# Binder design review: a Streptomyces SsgA family regulator

The target was an SsgA family regulator of sporulation and cell division from Streptomyces, possibly a single domain of the protein.

Target sequence: MSTPVDATFCYDVDDPFVVRAEFRPMHDSSVTWDLGRDLLDSGTKDTAGAGEVRVWPLLADRGDNSVFLRIGPPRASALFEIDLSGLRAWLRRTYLHVPRGSEADRIDWGALARRLLTDS

Its site spanned a β-sheet, neighbouring loops and a helical surface bearing Trp109, Leu112, Leu116 and Leu117.

The starting design was a 93-residue minibinder: QNIIIIANEKFLKQFPNLKSSKGPSFLDKIEKVRKEVEDDDDDDEDDDEKILKKLKKLKLKPPVSIYLPETIKQLEKAKDKLIKAVEKERKKQ

Predicted complex (target, then binder):
Amino acid sequence: MSTPVDATFCYDVDDPFVVRAEFRPMHDSSVTWDLGRDLLDSGTKDTAGAGEVRVWPLLADRGDNSVFLRIGPPRASALFEIDLSGLRAWLRRTYLHVPRGSEADRIDWGALARRLLTDS
Amino acid sequence: QNIIIIANEKFLKQFPNLKSSKGPSFLDKIEKVRKEVEDDDDDDEDDDEKILKKLKKLKLKPPVSIYLPETIKQLEKAKDKLIKAVEKERKKQ
């Protein structure tokens, strides 16, 4: 038996390696996870991840395809089913803004270095 | 972007106990270095030296890996770029 859960996926081009996923299963509770953008993308194609984060697709004969995301330790994990087409389209939009392999180019290393040295 | 996620009811009963993984991103780890130096009360050591020491020791592979191995390699290179940028910025002072 499955229950719909609201979720918000956010991609900040200034934190370019991660996707922030917020899951809201109940009216006043939420759980936030940082997930590697490339891990999620790899998981839309074939099983990806290790340990407490696993992502894999399920291709249905009728074209209602899903991505499964398992988060947490073996005894306290949650399993989420996400629309494959929706997640792929959303990830594609993030890759249009920040192409794969170009993530480090988004970071102004001088500005980050100055921030580290001036706030002491 | 909102995506409707359908999860099994048995797994949803475990959701309130699922701990957030907030804060293991690369930039979050860098901010932690800054906070650790700020909270260090040792006045005998230069804060810039503390930052460089901590950056050089920083481990990017967390116990729960949220990254592909290839991404970890990219993050190690990014750490090296940051260390070089900090060294360059110190020379301007």

All structures and binding outcomes here were computed, not measured. Each step was compared with the parent sequence, the best design up to that point, and mutations always refer to the binder.

## 1. Val86Asn and Arg90Tyr

Val86Asn with Arg90Tyr was expected to reduce affinity sharply. In binder helix 4, Val86 had rested against target Ala113 and Leu117, with Arg90 also on Leu117. A polar amide may have suited this hydrophobic patch poorly, but the variant had no reliable pose to confirm that.

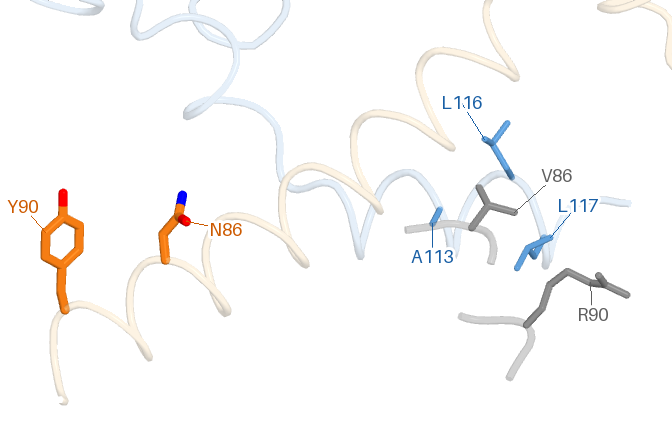
Val86Asn and Arg90Tyr, overlaid on the earlier pose near target Ala113, Leu116 and Leu117, with old side chains gray, new ones orange and target residues blue. These views use one predicted model apiece and draw its polar contacts as dashes; the text counts only contacts that most of the models share.

## 2. Phe26Tyr and Ile51Thr

Phe26Tyr and Ile51Thr together were expected to reduce affinity. Either ring at position 26, in helix 2, met target Trp109. In helix 3, however, Ile51 had covered target Leu116 and Leu117, whereas the smaller, polar threonine only grazed Leu116. Lost hydrophobic contact was a plausible cause, though binder Ser25 also lost its hydrogen bond to target Asp15.

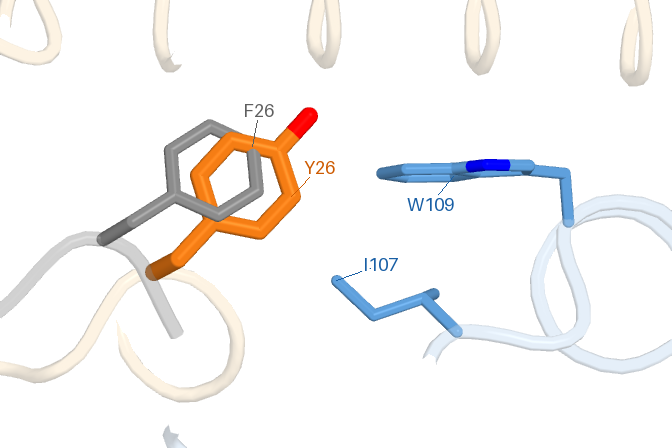
Phe26Tyr beside target Ile107 and Trp109.

## 3. Gln1Ser and Leu27Met

Gln1Ser plus Leu27Met was expected to enhance affinity, and became the parent sequence. In helix 2, methionine kept leucine's contact with target Asp15 and also reached Leu112, perhaps through its longer, flexible side chain. Ser1 gave up a backbone hydrogen bond to target Phe9 and contact with Trp90, which binder Ile3 now met. Neither mutation was tested alone.

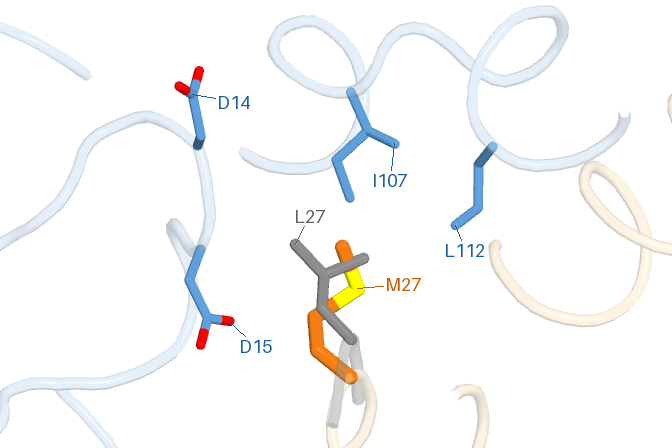
Leu27Met among target Asp14, Asp15, Ile107 and Leu112.

## 4. Ile66Lys and Ala85Leu

Ile66Lys with Ala85Leu was expected to reduce affinity. Loop residue 66 still touched target Asp34 and hydrogen-bonded to Gly36 through its backbone, while residue 85 in helix 4 stayed on target Trp109. These contacts left the result unexplained, although binder Met27 traded target Leu112 for Ile107.

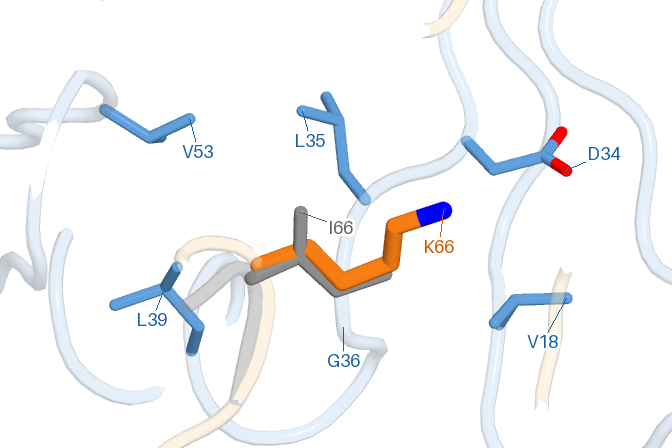
Ile66Lys near target Val18, Asp34, Gly36 and Leu39.

## 5. Ile3Gln and Ala7Leu

With Ile3Gln and Ala7Leu, affinity was expected to rise, and both joined the parent sequence. Ile3, in the binder's strand, had lain against target Phe9, Leu87 and Trp90, but glutamine only brushed Val5 and Asp6. Loop residue 7 touched the target lightly before and after.

Any benefit may have been indirect. Binder Glu9 gained contact with target Met1, binder Gln14 hydrogen-bonded to the backbone of target Arg75, and binder Phe26 reached target Ile107.

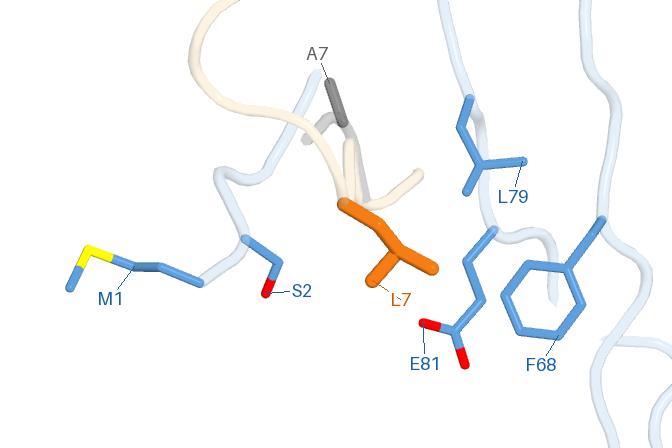
Ala7Leu near target Met1, Ser2, Leu79 and Glu81, with the old binder overlaid on the new pose.

## 6. Ile6Leu and Ser20Asp

Ile6Leu combined with Ser20Asp was expected to reduce affinity. The pose shifted, and strand residue 6 left target Phe80 for glancing contacts with Thr8, Phe9 and Trp90. In the binder's loop, Asp20 kept serine's hydrogen bond to the backbone of target Thr32 but no longer nestled against that residue. Either loss could have mattered.

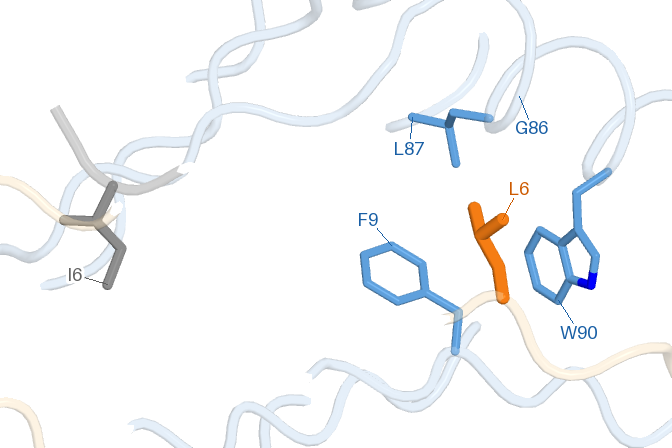
Ile6Leu near target Phe9, Leu87 and Trp90, with the old binder overlaid on the new pose.

## 7. Ser20Asp and Gln74Arg

Reduced affinity was also expected from Ser20Asp with Gln74Arg. In helix 4, Arg74 exchanged glutamine's contact with target Phe17 for salt bridges to Asp38 and Glu103. This charge pairing apparently did not offset the losses, which included Asp20's looser fit against target Thr32 and binder Gln14's bond to target Arg75.

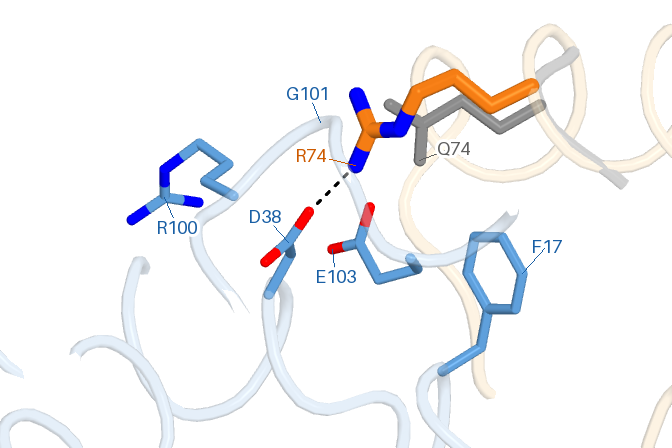
Gln74Arg near target Phe17, Asp38 and Glu103.

## 8. Ile6Leu and Met27Leu

Ile6Leu and Met27Leu were expected to reduce affinity greatly. This time Leu6 kept target Phe80, added Thr3 and Ala78, and formed a backbone hydrogen bond with Thr3. Leu27 retained target Asp15 but lost Leu112. That loss was consistent with a preference for methionine, though the contacts did not explain so large a decline.

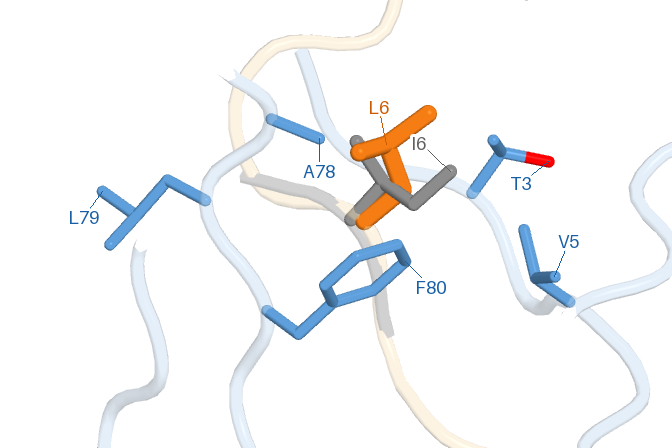
Ile6Leu beside target Thr3, Ala78 and Phe80.

## 9. Ser20Asp and Met27Leu

Pairing Ser20Asp with Met27Leu was expected to reduce affinity. Asp20 again held only its hydrogen bond to target Thr32, and Leu27 again fell short of target Leu112. The decline was milder than in step 8, suggesting that the effect of Met27Leu depended on its partner, or that Ile6Leu had cost more than Ser20Asp.

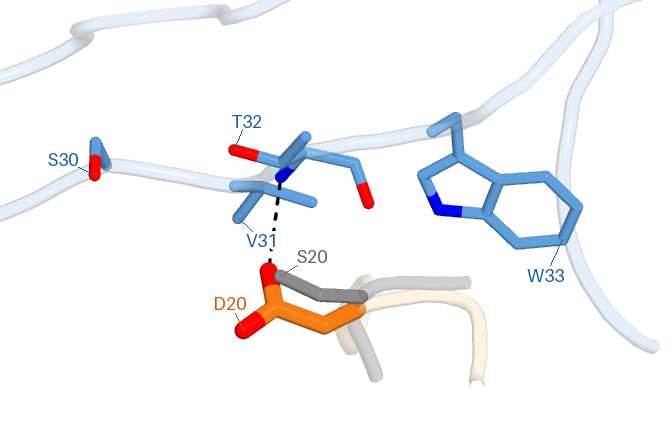
Ser20Asp beside target Val31, Thr32 and Trp33.

## 10. Ile4Ala and Ile5Leu

Ile4Ala with Ile5Leu was expected to reduce affinity. Ile4 had leaned on target Ile82, while Ile5 had skimmed Thr3, Pro4, Phe80 and Glu81. Neither replacement held a lasting contact. Isoleucine's β-branched side chain favors strand geometry, so the pair may have cost both hydrophobic surface and strand stability.

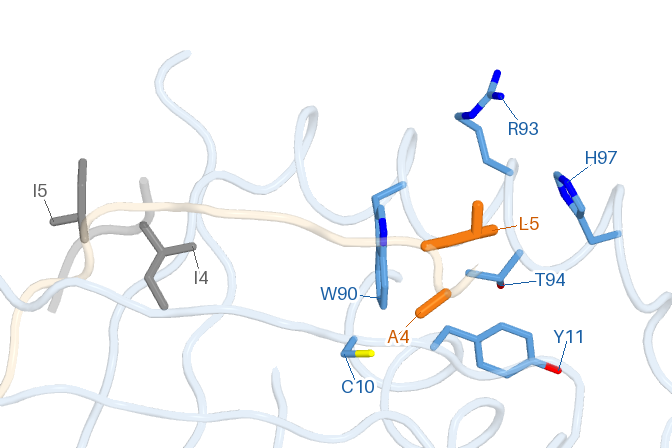
Ile4Ala and Ile5Leu near target Tyr11, Trp90 and Arg93, with the old binder overlaid on the new pose.

## 11. Asn2Leu and Ser20Ile

Affinity was expected to fall with Asn2Leu and Ser20Ile. In the strand, Leu2 settled against target Phe9, which asparagine had only grazed. Ile20, however, had no hydroxyl to bond with the backbone of target Thr32 and lost steady contact altogether, while nearby binder Leu18 lost target Val31. The loop's losses may have outweighed the strand's gain.

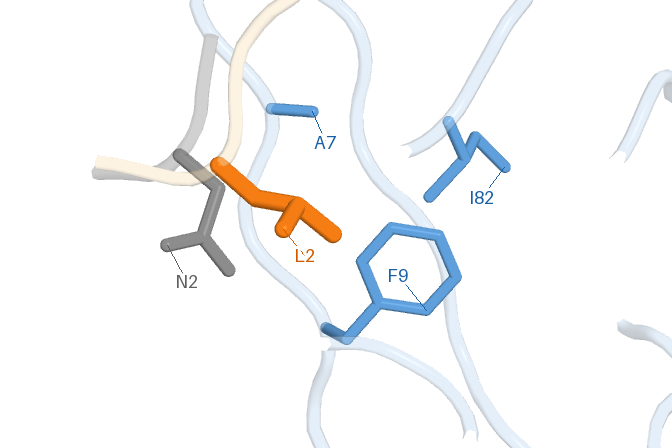
Asn2Leu near target Ala7, Phe9 and Ile82.

## 12. Leu18Ile and Lys19Thr

The loop mutations Leu18Ile and Lys19Thr were expected to reduce affinity. Leu18 had fitted against target Val31 and Trp33, whereas isoleucine met Ala78 instead. Thr19 lost the backbone hydrogen bond that Lys19 had made to target Trp33. Adjacent β-branched residues may have altered how the loop lay along this strand.

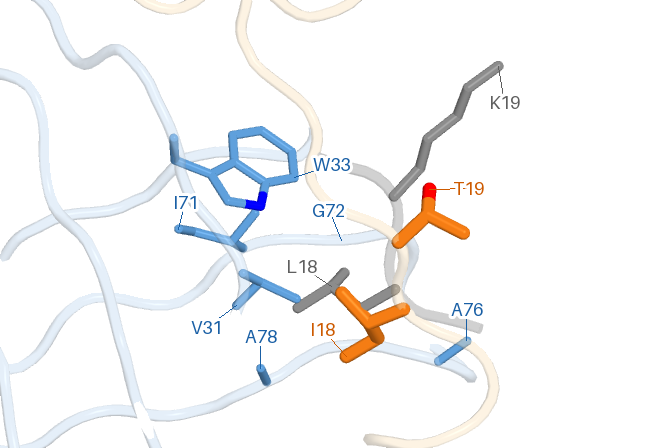
Leu18Ile and Lys19Thr near target Val31, Trp33 and Ala78.

## 13. Ser20Asp and Glu31Arg

Ser20Asp with Glu31Arg was expected to reduce affinity. Glu31, in helix 2, had formed a salt bridge with target Arg115. Reversing its charge removed that pairing and left only slight contact with target Asp15, while Asp20 behaved as before. The pose shifted, and new backbone bonds from the binder's strand to target Tyr11 and Val13 apparently did not compensate.

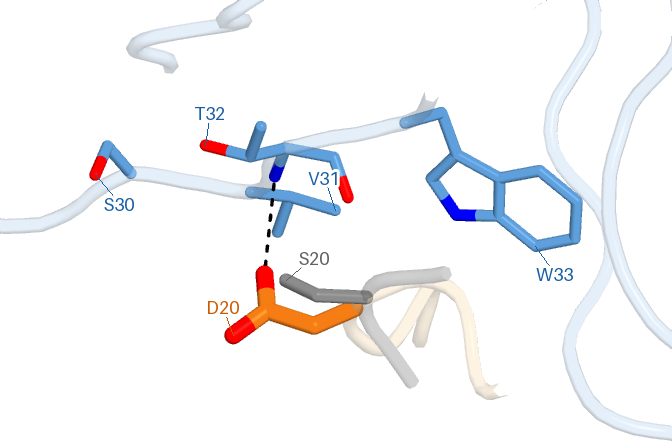
Ser20Asp near target Ser30, Thr32 and Trp33.

## 14. Glu31Arg and Arg90Glu

Glu31Arg and Arg90Glu were together expected to reduce affinity. Arg31 again lost the salt bridge to target Arg115 and now had no stable partner. Glu90 scarcely reached target Leu117, where arginine's longer aliphatic stem had rested. Both charge pairing and side-chain reach may have contributed.

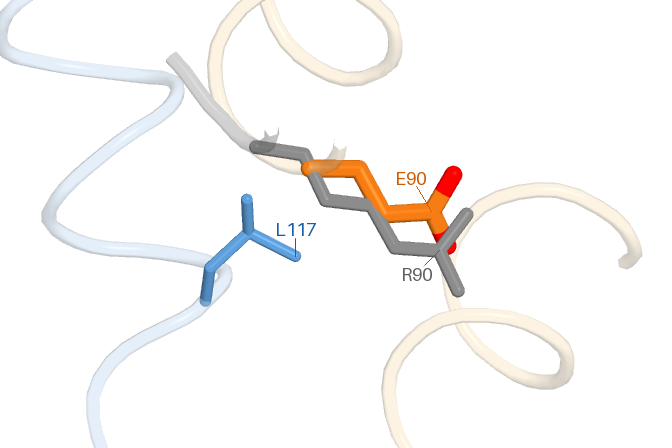
Arg90Glu beside target Leu117.

## 15. Phe15Gln and Arg90Tyr

Lower affinity was expected for Phe15Gln with Arg90Tyr. In helix 1, Phe15 had lain against target Pro25, a favorable partner for an aromatic ring, but glutamine met Ala78 in a shifted pose. Tyr90 made only marginal contact with target Leu117. The milder outcome than in step 1 hinted that Val86Asn had mattered there, although the parent sequences differed.

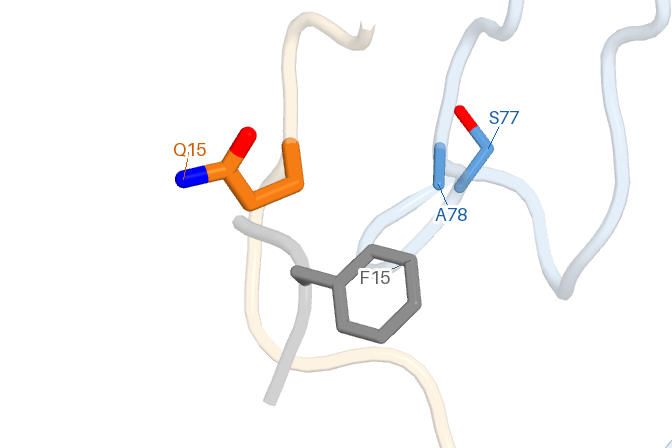
Phe15Gln near target Ser77 and Ala78, with the old binder overlaid on the new pose.

## 16. Asp28Tyr and Val86Leu

Asp28Tyr plus Val86Leu was expected to reduce affinity substantially. In helix 2, Tyr28 removed a like charge near target Asp15 and Asp34 but found no steady contact. Leu86 kept target Ala113 and Leu117 and added Leu116. Both changes looked reasonable locally and did not explain the result, though the shifted pose might have reflected leucine's extra bulk.

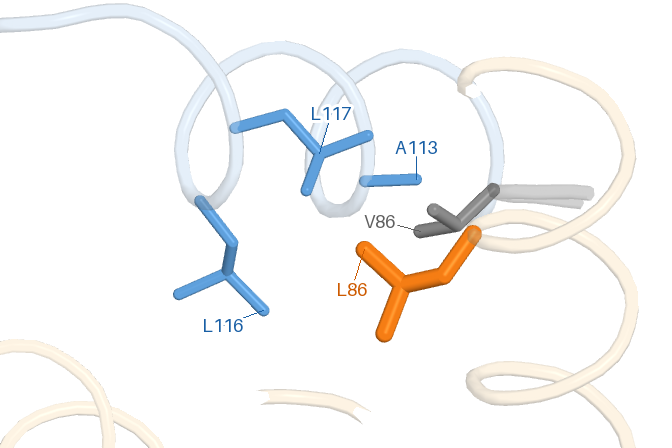
Val86Leu against target Ala113, Leu116 and Leu117.

## 17. Phe11Val and Glu89Asp

A large reduction in affinity was expected from Phe11Val with Glu89Asp. In helix 1, valine lost the phenyl ring's contact with target Ala78. In helix 4, aspartate kept glutamate's charge but lost its salt bridge to target Arg114, touching Leu117 instead. Both replacements may simply have been too short.

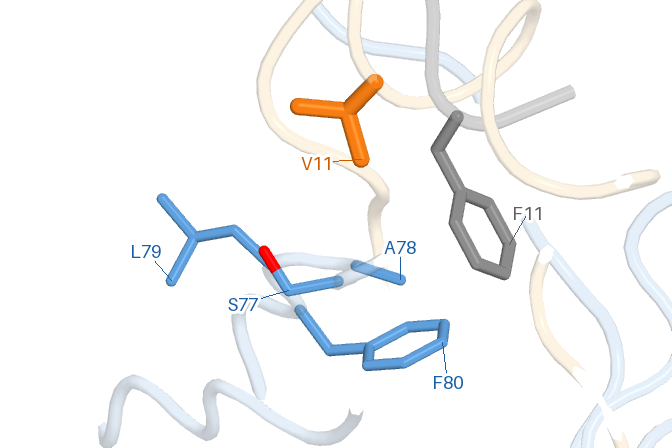
Phe11Val near target Ser77, Ala78 and Phe80.

## 18. Glu9Lys and Leu68Ile

Glu9Lys with Leu68Ile was expected to reduce affinity. In helix 1, residue 9 left target Met1 for faint contacts with Val5, Asp6 and Ala7 as the pose shifted. Loop residue 68 kept target Asp38 and Leu39. The charge reversal was therefore the more visible disturbance, though it was not tested separately.

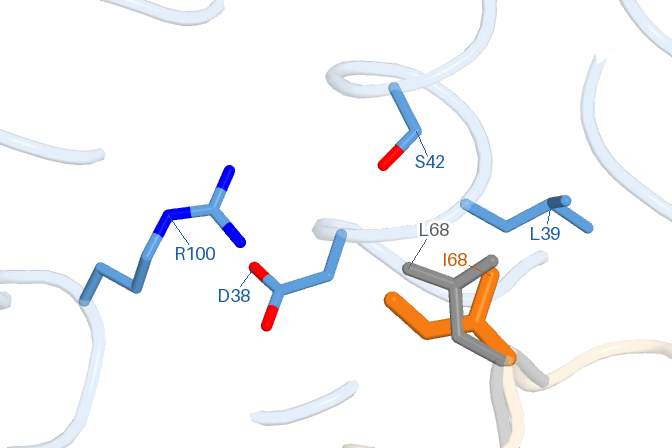
Leu68Ile near target Asp38, Leu39 and Ser42.

## The best design

The best design came from step 5 and carried Gln1Ser, Ile3Gln, Ala7Leu and Leu27Met. It was expected to enhance affinity greatly over the start, and its interface was predicted with confidence.

Final sequence: SNQIIILNEKFLKQFPNLKSSKGPSFMDKIEKVRKEVEDDDDDDEDDDEKILKKLKKLKLKPPVSIYLPETIKQLEKAKDKLIKAVEKERKKQ

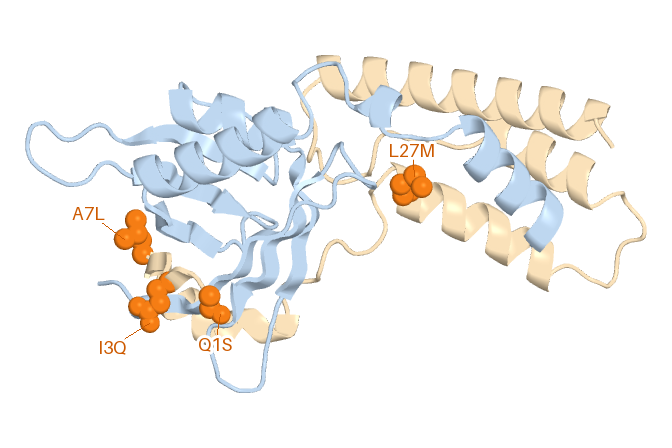
The whole final complex, with the target pale blue, the binder pale orange and side chains that differ from the start as orange spheres.

## What this target wanted from a binder

Because mutations came in pairs, preferences at single positions remained inferences. The predictions favored hydrophobic coverage of target Trp109, Leu112, Ala113, Leu116 and Leu117, supplied by binder Phe26, Met27, Ile30, Ile51, Leu82, a compact Val86 and the long stem of Arg90. Beside that patch, they favored glutamates at binder positions 31 and 89 to pair with target Arg115 and Arg114.

Along target Val31 to Trp33, the preferred binder loop had Leu18, Lys19 and a small hydrogen-bonding Ser20. Elsewhere on the sheet and its loops, the predictions favored binder isoleucines at 4 and 6 against target Ile82 and Phe80, and phenylalanines at 11 and 15 against target Ala78 and Pro25. Binder Ile66, Tyr67 and Leu68 covered the region around target Gly36.

The models argued against shortening these hydrophobic side chains, shortening or reversing the salt-bridging glutamates, and replacing Ser20 or Val86 with the residues tried. Added contacts did not ensure higher predicted affinity, and most less favorable variants after step 5 also lost binder Gln14's hydrogen bond to target Arg75, making it worth checking after any mutation.